Student: The target is an RBR-type E3 ubiquitin transferase from Dendrobium, or perhaps part of one: MSNLRTVDLHCGICVQDKPISDFIFINGCSHRYCSKCIGTYVSMKIRNNMAKIACPQPGCKDGSLEPELCKPVLARELFDRWSNALIKDKLYCPYKDCSALLITDIWKDKEGCPYCNRFFCFKCKSPWHPELTCEDFKKLGKNEIDMEDLMLMELAKRQGWKRCPFCRFYVEKVSGCLSLKCRCGHVFCYNCGTTMTEDHYCAACGH

The starting nanobody, numbered sequentially, is: EVQLVESGGGLVQAGGSLRLSCVASGITFSIIATAWYRQPPGNERDWVATIGRRGTRYADSVKGRFTVSRDNAKNTLYLQMNSLEPEDTATYYCWDWGESIWGQGTLVTVSS

In silico complex, binder last:
């Protein structure tokens, strides 16, 4: 037993040989790296708001790191941030095909998910909604689904608003142009709702 | 978005030299370590060389022939390959430990 510290292992990250006692062995796989490199690696992932931190080995799918294993090599603030994200105030990427667990601390209003790279609104935890406040975005979605649609339809009729045939959001006509472009990107005819590919001409209406 | 882009690959005769570059775009290059790997046709990716904060390491098959270096001001990793052999034929990839990303690769073919 006294000879275990005489064996040096190679750390593939810092490119140094160190005693085996300086290594962290990653759970779920056979990979290991020196404590200092794991500390730096994990700290960078936590600062990038990643709650699930994979093994550093390129291509490894089985290994993962966890707060208890890394506790001796993390600043207390980072350890607490990571632990809390895994246990208490969970934040998930709002895109359903991603749903990655994220660290919830200090975020800007508009942030990119570090896993899927899409932007979302941190304030309301929904897909990014450019040019809308969180309140207005919520109201528009609610009004297009709710039984209160009758009141909105009456207002929309008076204001000349039309529903997008793809996403059902109301779109205001702000010019004499017959083509309307919804925030979802769909272009349609103001008069009949038919999808348009050319400005100012609707084949279905002949205008 | 962070990307690694390799370049400098090509066809070279045995005994020749090539210099590969890997440029990081988007965010600053990692301060931890970066590496070169290669994938010979029909085989798995093999480690070639690593440059870390305090040194370099090389696979035994390339020691003395390959030199890895980094220009932090240009966010560029280099691999100088001398005395190339047909066995060095592969797609060469750079890897960054900080961002955990690969480049797209650059093909090196060494003819006999």
């Amino acid at each position: 037993m006294s000879n275990l510290r005489t064996v040096d292992l190679h750390c593939g990250i810092c490119v140094q040989d160190k005693p085996i006692s300086d290594f962290i062995f990653i759970n779920g796989c056979s990979h290991r790296y020196c404590s200092k490199c794991i500390g730096t690696y994990v700290s960078m992932k936590i600062r990038n708001n990643m709650a699930k931190i994979a093994c550093p080995q390129p291509g490894c799918k089985d290994g993962s790191l966890e707060p208890e294993l890394c506790k001796p090599v993390l600043a207390r603030e980072l350890f607490d941030r990571w632990s809390n994200a895994l246990i208490k105030d969970k934040l998930y990427c709002p895109y359903k095909d991603c749903s990655a667990l994220l660290i919830t601390d200090i975020w800007k209003d508009k942030e990119g998910c570090p896993y899927c790279n899409r932007f979302f609104c941190f304030k309301c935890k929904s897909p990014w909604h450019p040019e809308l406040t969180c309140e207005d975005f919520k109201k528009l979605g609610k009004n297009e689904i709710d039984m209160e649609d009758l009141m909105l339809m009456e207002l929309a009729k008076r204001q000349g608003w039309k529903r997008c045939p793809f996403c059902r959001f109301y779109v205001e006509k702000v010019s004499g142009c017959l083509s309307l472009k919804c925030r979802c990107g769909h272009v349609f005819c103001y008069n009949c709702g038919t999808t348009m590919t050319e400005d100012h001409y609707c084949a279905a209406c002949g205008h | 978005e962070v990307q690694l882009v390799e370049s400098g690959g090509g066809l070279v005769q045995a005994g020749g030299s090539l210099r590969l570059s890997c440029v990081a775009s988007g965010i600053t290059f990692s301060i931890i370590a970066t590496a070169w790997y290669r994938q010979p046709p029909g085989n798995e990716r093999d480690w070639v060389a690593t440059i870390g904060r305090r040194g370099t390491r090389y696979a035994d098959s390339v020691k003395g022939r390959f030199t890895v270096s980094r220009d932090n001001a240009k966010n560029t990793l280099y691999l100088q390959m001398n005395s190339l052999e047909p066995e060095d034929t592969a797609t060469y990839y750079c890897w960054d430990w900080g961002e955990s990303i690969w480049g797209q690769g650059t093909l090196v073919t060494v003819s006999s």

How does it sit?

Tutor: Its CDR1 rests on the target's I13 and helical T40 and M44, while CDR2 lies along H10, V15 and Q16. CDR3 covers the target's I13, Y33, P56 and P58 and hydrogen-bonds to K45. The nanobody's framework Y37 and W102 also meet P58. Every structure, gain, loss and tie here is a computed estimate, not a measurement.

Student: Trial 1 changes G to V at position 52 in CDR2, where glycine grazes the target's I13 and V15. What happens?

Tutor: It ranks worse, with no reliable pose. There may be too little room for a side chain.

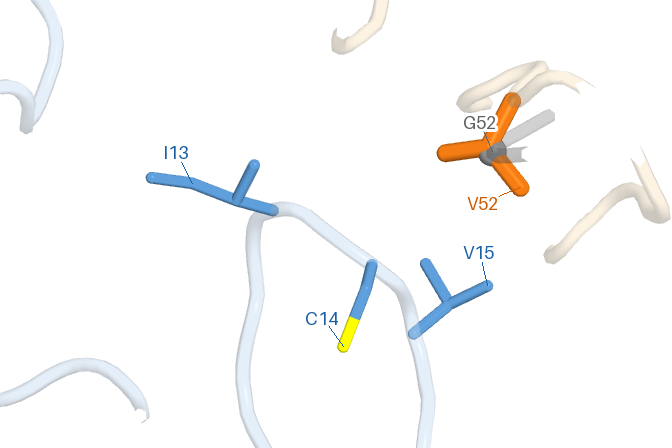
G to V at position 52 near target I13, C14 and V15, with the old residue gray, the new orange and the target blue. These views use one predicted model apiece and draw its polar contacts as dashes; the text counts only contacts that most of the models share.

Student: Trial 2 combines I to L at position 32, W to F at position 95 and W to S at position 97. I32 touches the target's T40 and M44, W95 touches P58, and W97 spans I13, Y33, P56 and P58.

Tutor: The combination ranks lower, and its placement is uncertain. Shrinking both tryptophans may uncover the target's prolines, but no single edit can be blamed.

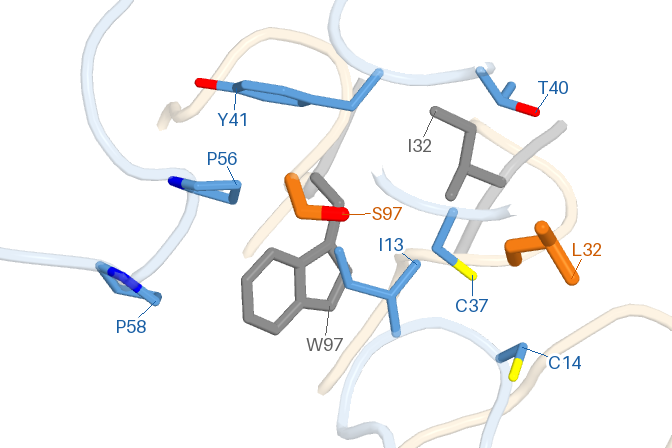
The edits at positions 32 and 97, overlaid on the earlier pose near target I13, T40, P56 and P58.

Student: Trial 3 makes R to V at position 54, W to H at position 95 and S to E at position 100. R54 lies against the target's Q16 near the like-charged K36, W95 covers P58, and S100 hydrogen-bonds to K45.

Tutor: Together they are predicted to destabilize the complex. Glutamate could in principle pair with K45, but no dependable pose shows that or identifies a culprit.

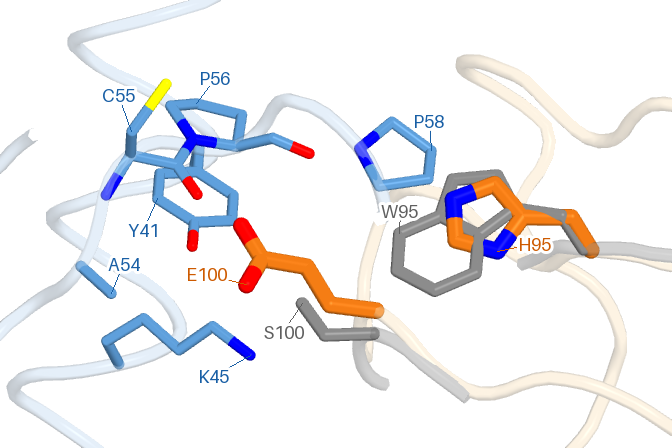
The edits at positions 95 and 100, overlaid on the earlier pose near target K45 and P58.

Student: Trial 4 has G to F at position 55, W to R at position 95 and S to W at position 100. G55 skims the target's V15, while the others contact P58 and K45.

Tutor: This ranks worse and finds no settled position. Added bulk or charge beside P58 could each be responsible.

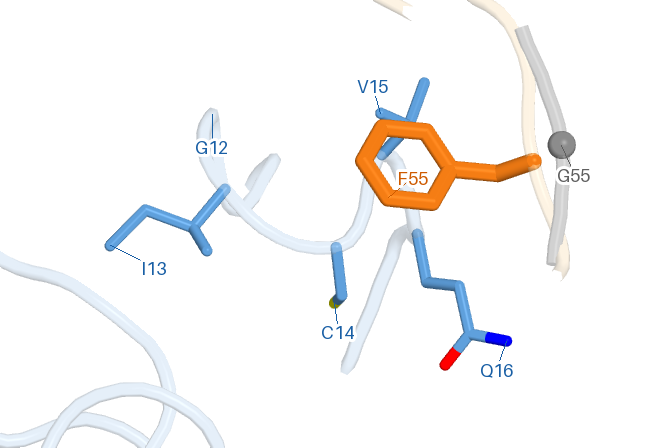
G to F at position 55, overlaid on the earlier pose near target C14, V15 and Q16.

Student: Trial 5 is T to P at position 56, which only brushes the target's V15.

Tutor: Predicted binding is weaker, with no trustworthy pose. Proline restricts the backbone and might distort CDR2.

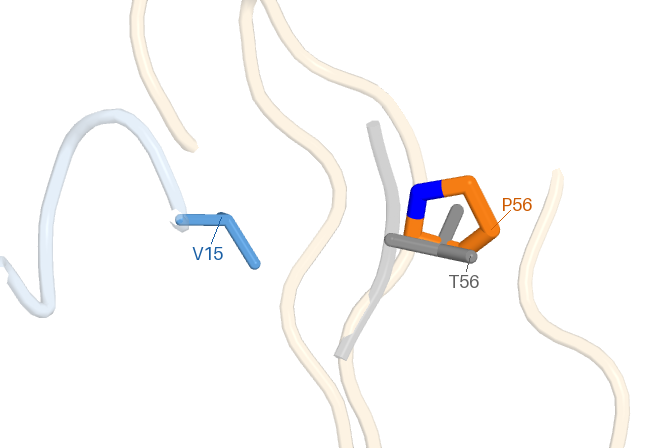
T to P at position 56, overlaid on the earlier pose near target V15.

Student: What about trial 6, G to Y at position 52, beside the target's I13 and V15?

Tutor: It ranks lower, again without a clear placement. Valine and tyrosine both losing suggests a need for glycine's smallness or flexibility.

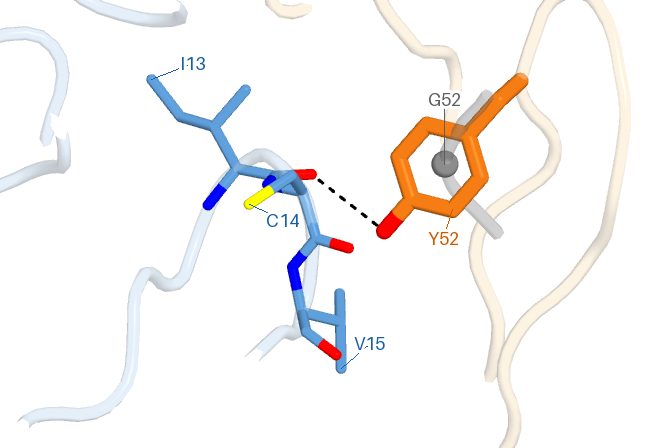
G to Y at position 52 near target I13, C14 and V15.

Student: Trial 7 takes S to W at position 100 alone, replacing the serine bonded to the target's K45.

Tutor: That is enough to rank worse and leave the pose in doubt. The large ring probably cannot reproduce the small hydroxyl's bond.

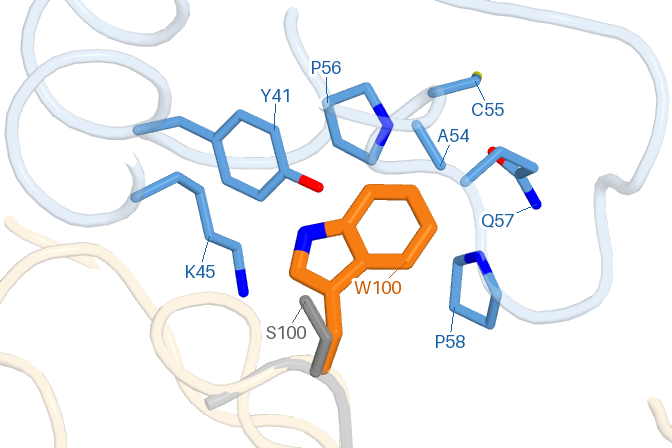
S to W at position 100, overlaid on the earlier pose near target Y41, K45 and P56.

Student: Trial 8 is R to P at position 57. This CDR2 arginine lies on the target's H10 and V15 and forms a salt bridge with D17.

Tutor: The edit is predicted to destabilize the complex, and no firm pose emerges. Proline lacks arginine's reach and hydrogen-bond donors, which may matter here.

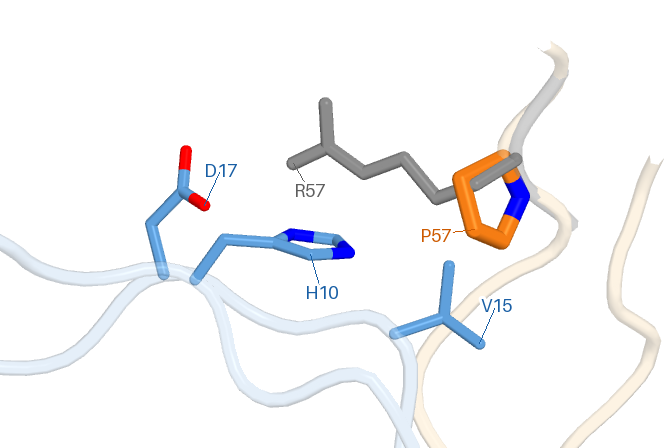
R to P at position 57, overlaid on the earlier pose near target H10, V15 and D17.

Student: And trial 9, R to Y at position 57, replacing those same contacts?

Tutor: Tyrosine also ranks lower, its placement unresolved. A rigid, neutral ring seems a poor substitute for a flexible, charged chain.

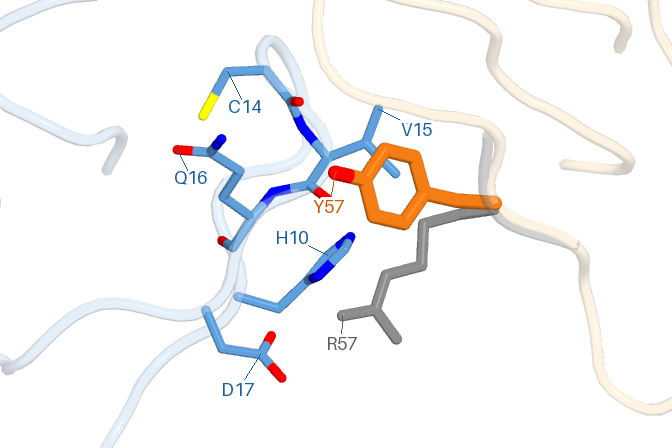
R to Y at position 57, overlaid on the earlier pose near target H10, V15 and D17.

Student: Trial 10 makes G to R at position 55, at the edge of the target's V15.

Tutor: It ranks worse, with no convincing pose. The CDR2 turn may depend on glycine. The starting design remains the running best.

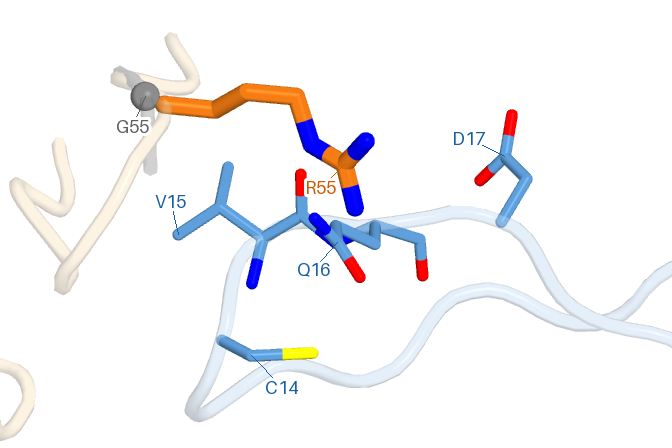
G to R at position 55, overlaid on the earlier pose near target V15, Q16 and D17.

Student: Trial 11 is I to L at position 32 alone, where isoleucine meets the target's T40 and M44.

Tutor: It ranks far better and becomes the running best. L32 keeps those contacts and adds I13 and Y41. Leucine branches farther from the backbone, which probably lets it fill the hydrophobic space between the target's loop and helix. The gain comes despite the nanobody's R57 losing its salt bridge to D17. It also points to the tryptophan edits as the trouble in trial 2.

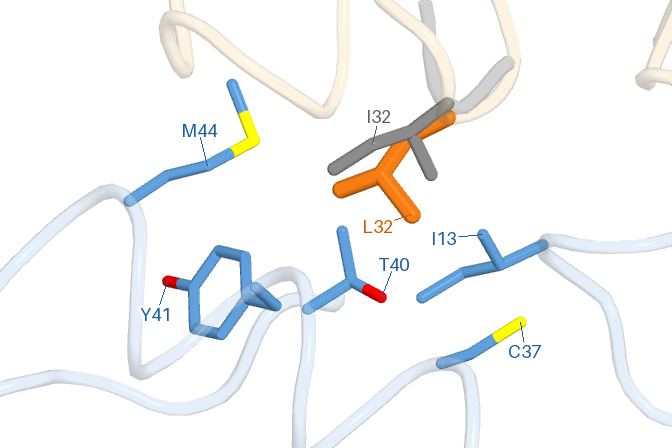
I to L at position 32 near target I13, T40, Y41 and M44.

Student: Trial 12 changes S to K at position 100, the hydrogen-bond partner of the target's K45.

Tutor: Against the new running best, it is predicted to bind more weakly. K100 touches the target's Y41 and P56 and bonds to the C55 backbone, but loses the K45 bond and brings like charge nearby. As with tryptophan, losing serine's bond is a plausible cost.

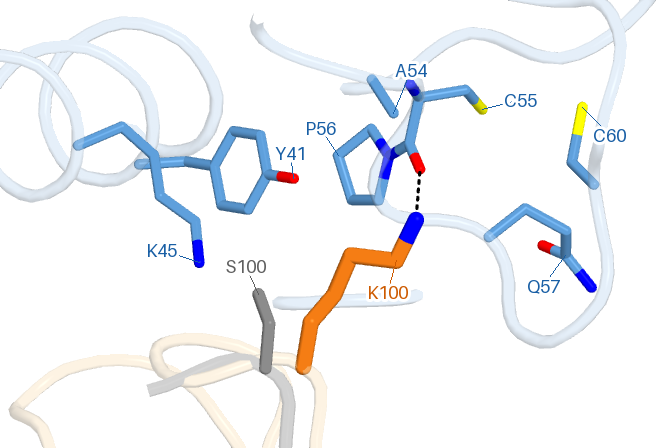
S to K at position 100 near target Y41, K45, C55 and P56.

Student: Trial 13 is A to G at position 33, whose methyl rests on the target's I13.

Tutor: This ranks higher and is carried forward. G33 has no steady target contact, so contacts do not explain the gain. Perhaps the extra room helps neighbouring L32 settle.

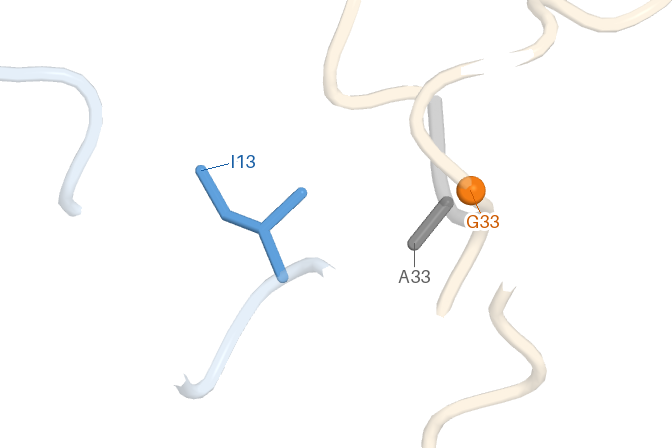
A to G at position 33 near target I13.

Student: Trial 14 is R to L at position 57. Arginine now hydrogen-bonds to the target's H10 and lies against H10 and V15.

Tutor: The variant ranks far worse. Leucine still touches H10, but loses the bond and the V15 contact. Elsewhere, the nanobody's R54 settles against Q16, while G98 loses its backbone bond to K45. With proline and tyrosine also losing, arginine's long, polar side chain seems important.

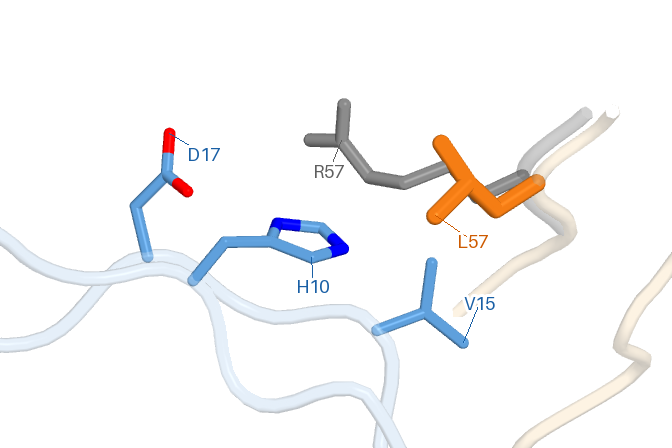
R to L at position 57 near target H10, V15 and D17.

Student: Trial 15 makes T to V at position 56, in slight contact with the target's V15.

Tutor: It ranks about the same, so threonine stays. The similarly shaped valine grazes V15 too. The hydroxyl appears dispensable, which fits a backbone explanation for proline's loss.

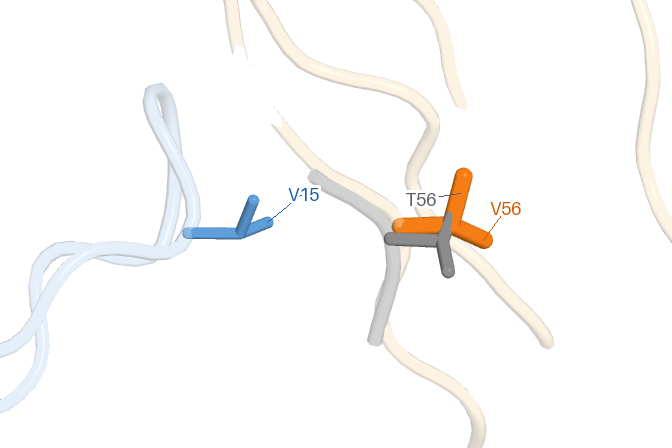
T to V at position 56 near target V15.

Student: Trial 16 combines R to S at position 53, R to G at position 54 and W to Y at position 97. R53 sits near the target's positive K36, R54 hardly reaches Q16, and W97 covers I13, Y33, P56 and P58.

Tutor: The set is predicted to stabilize the complex and is kept. S53 and G54 both form backbone hydrogen bonds with the target's C14 backbone, and S53 also bonds to Q16. Y97 retains I13, P56 and P58 but leaves Y33, and the nanobody's R57 comes off V15. Less bulk and repulsion may let CDR2 approach more closely, though no edit can be credited alone.

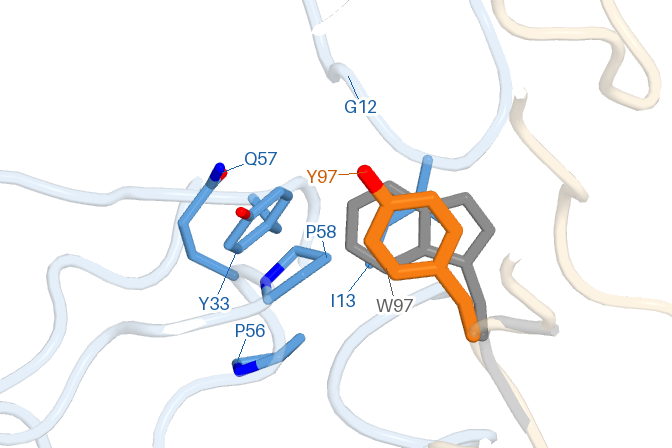
W to Y at position 97 near target I13, Y33, P56 and P58.

Student: Which design is best overall?

Tutor: The one from trial 16, carrying L32, G33, S53, G54 and Y97. It ranks far better than the start, with a confidently predicted interface: EVQLVESGGGLVQAGGSLRLSCVASGITFSILGTAWYRQPPGNERDWVATIGSGGTRYADSVKGRFTVSRDNAKNTLYLQMNSLEPEDTATYYCWDYGESIWGQGTLVTVSS

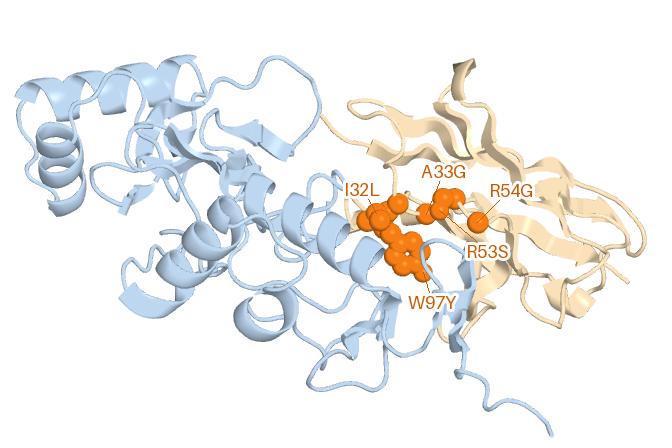
The final complex, with the target pale blue, the nanobody pale orange and the changed side chains as orange spheres.

Student: What does this target want from a binder?

Tutor: The predictions favor leucine at binder position 32, nestled among the target's I13, C37, T40 and Y41, with glycine following it. They favor aromatic cover for the target's P56 to P58 loop, supplied by Y37, W95, Y97 and W102, although none was varied alone.

In CDR2, they favor small residues at 53 and 54 bonding to the target's C14 backbone, as tested alongside Y97, and arginine at 57 reaching H10. The target's K45 is served by the binder's G98 backbone and small, polar S100. The things to avoid are side chains in place of G52 or G55, proline at 56, replacing R57, and bulk or positive charge at 100.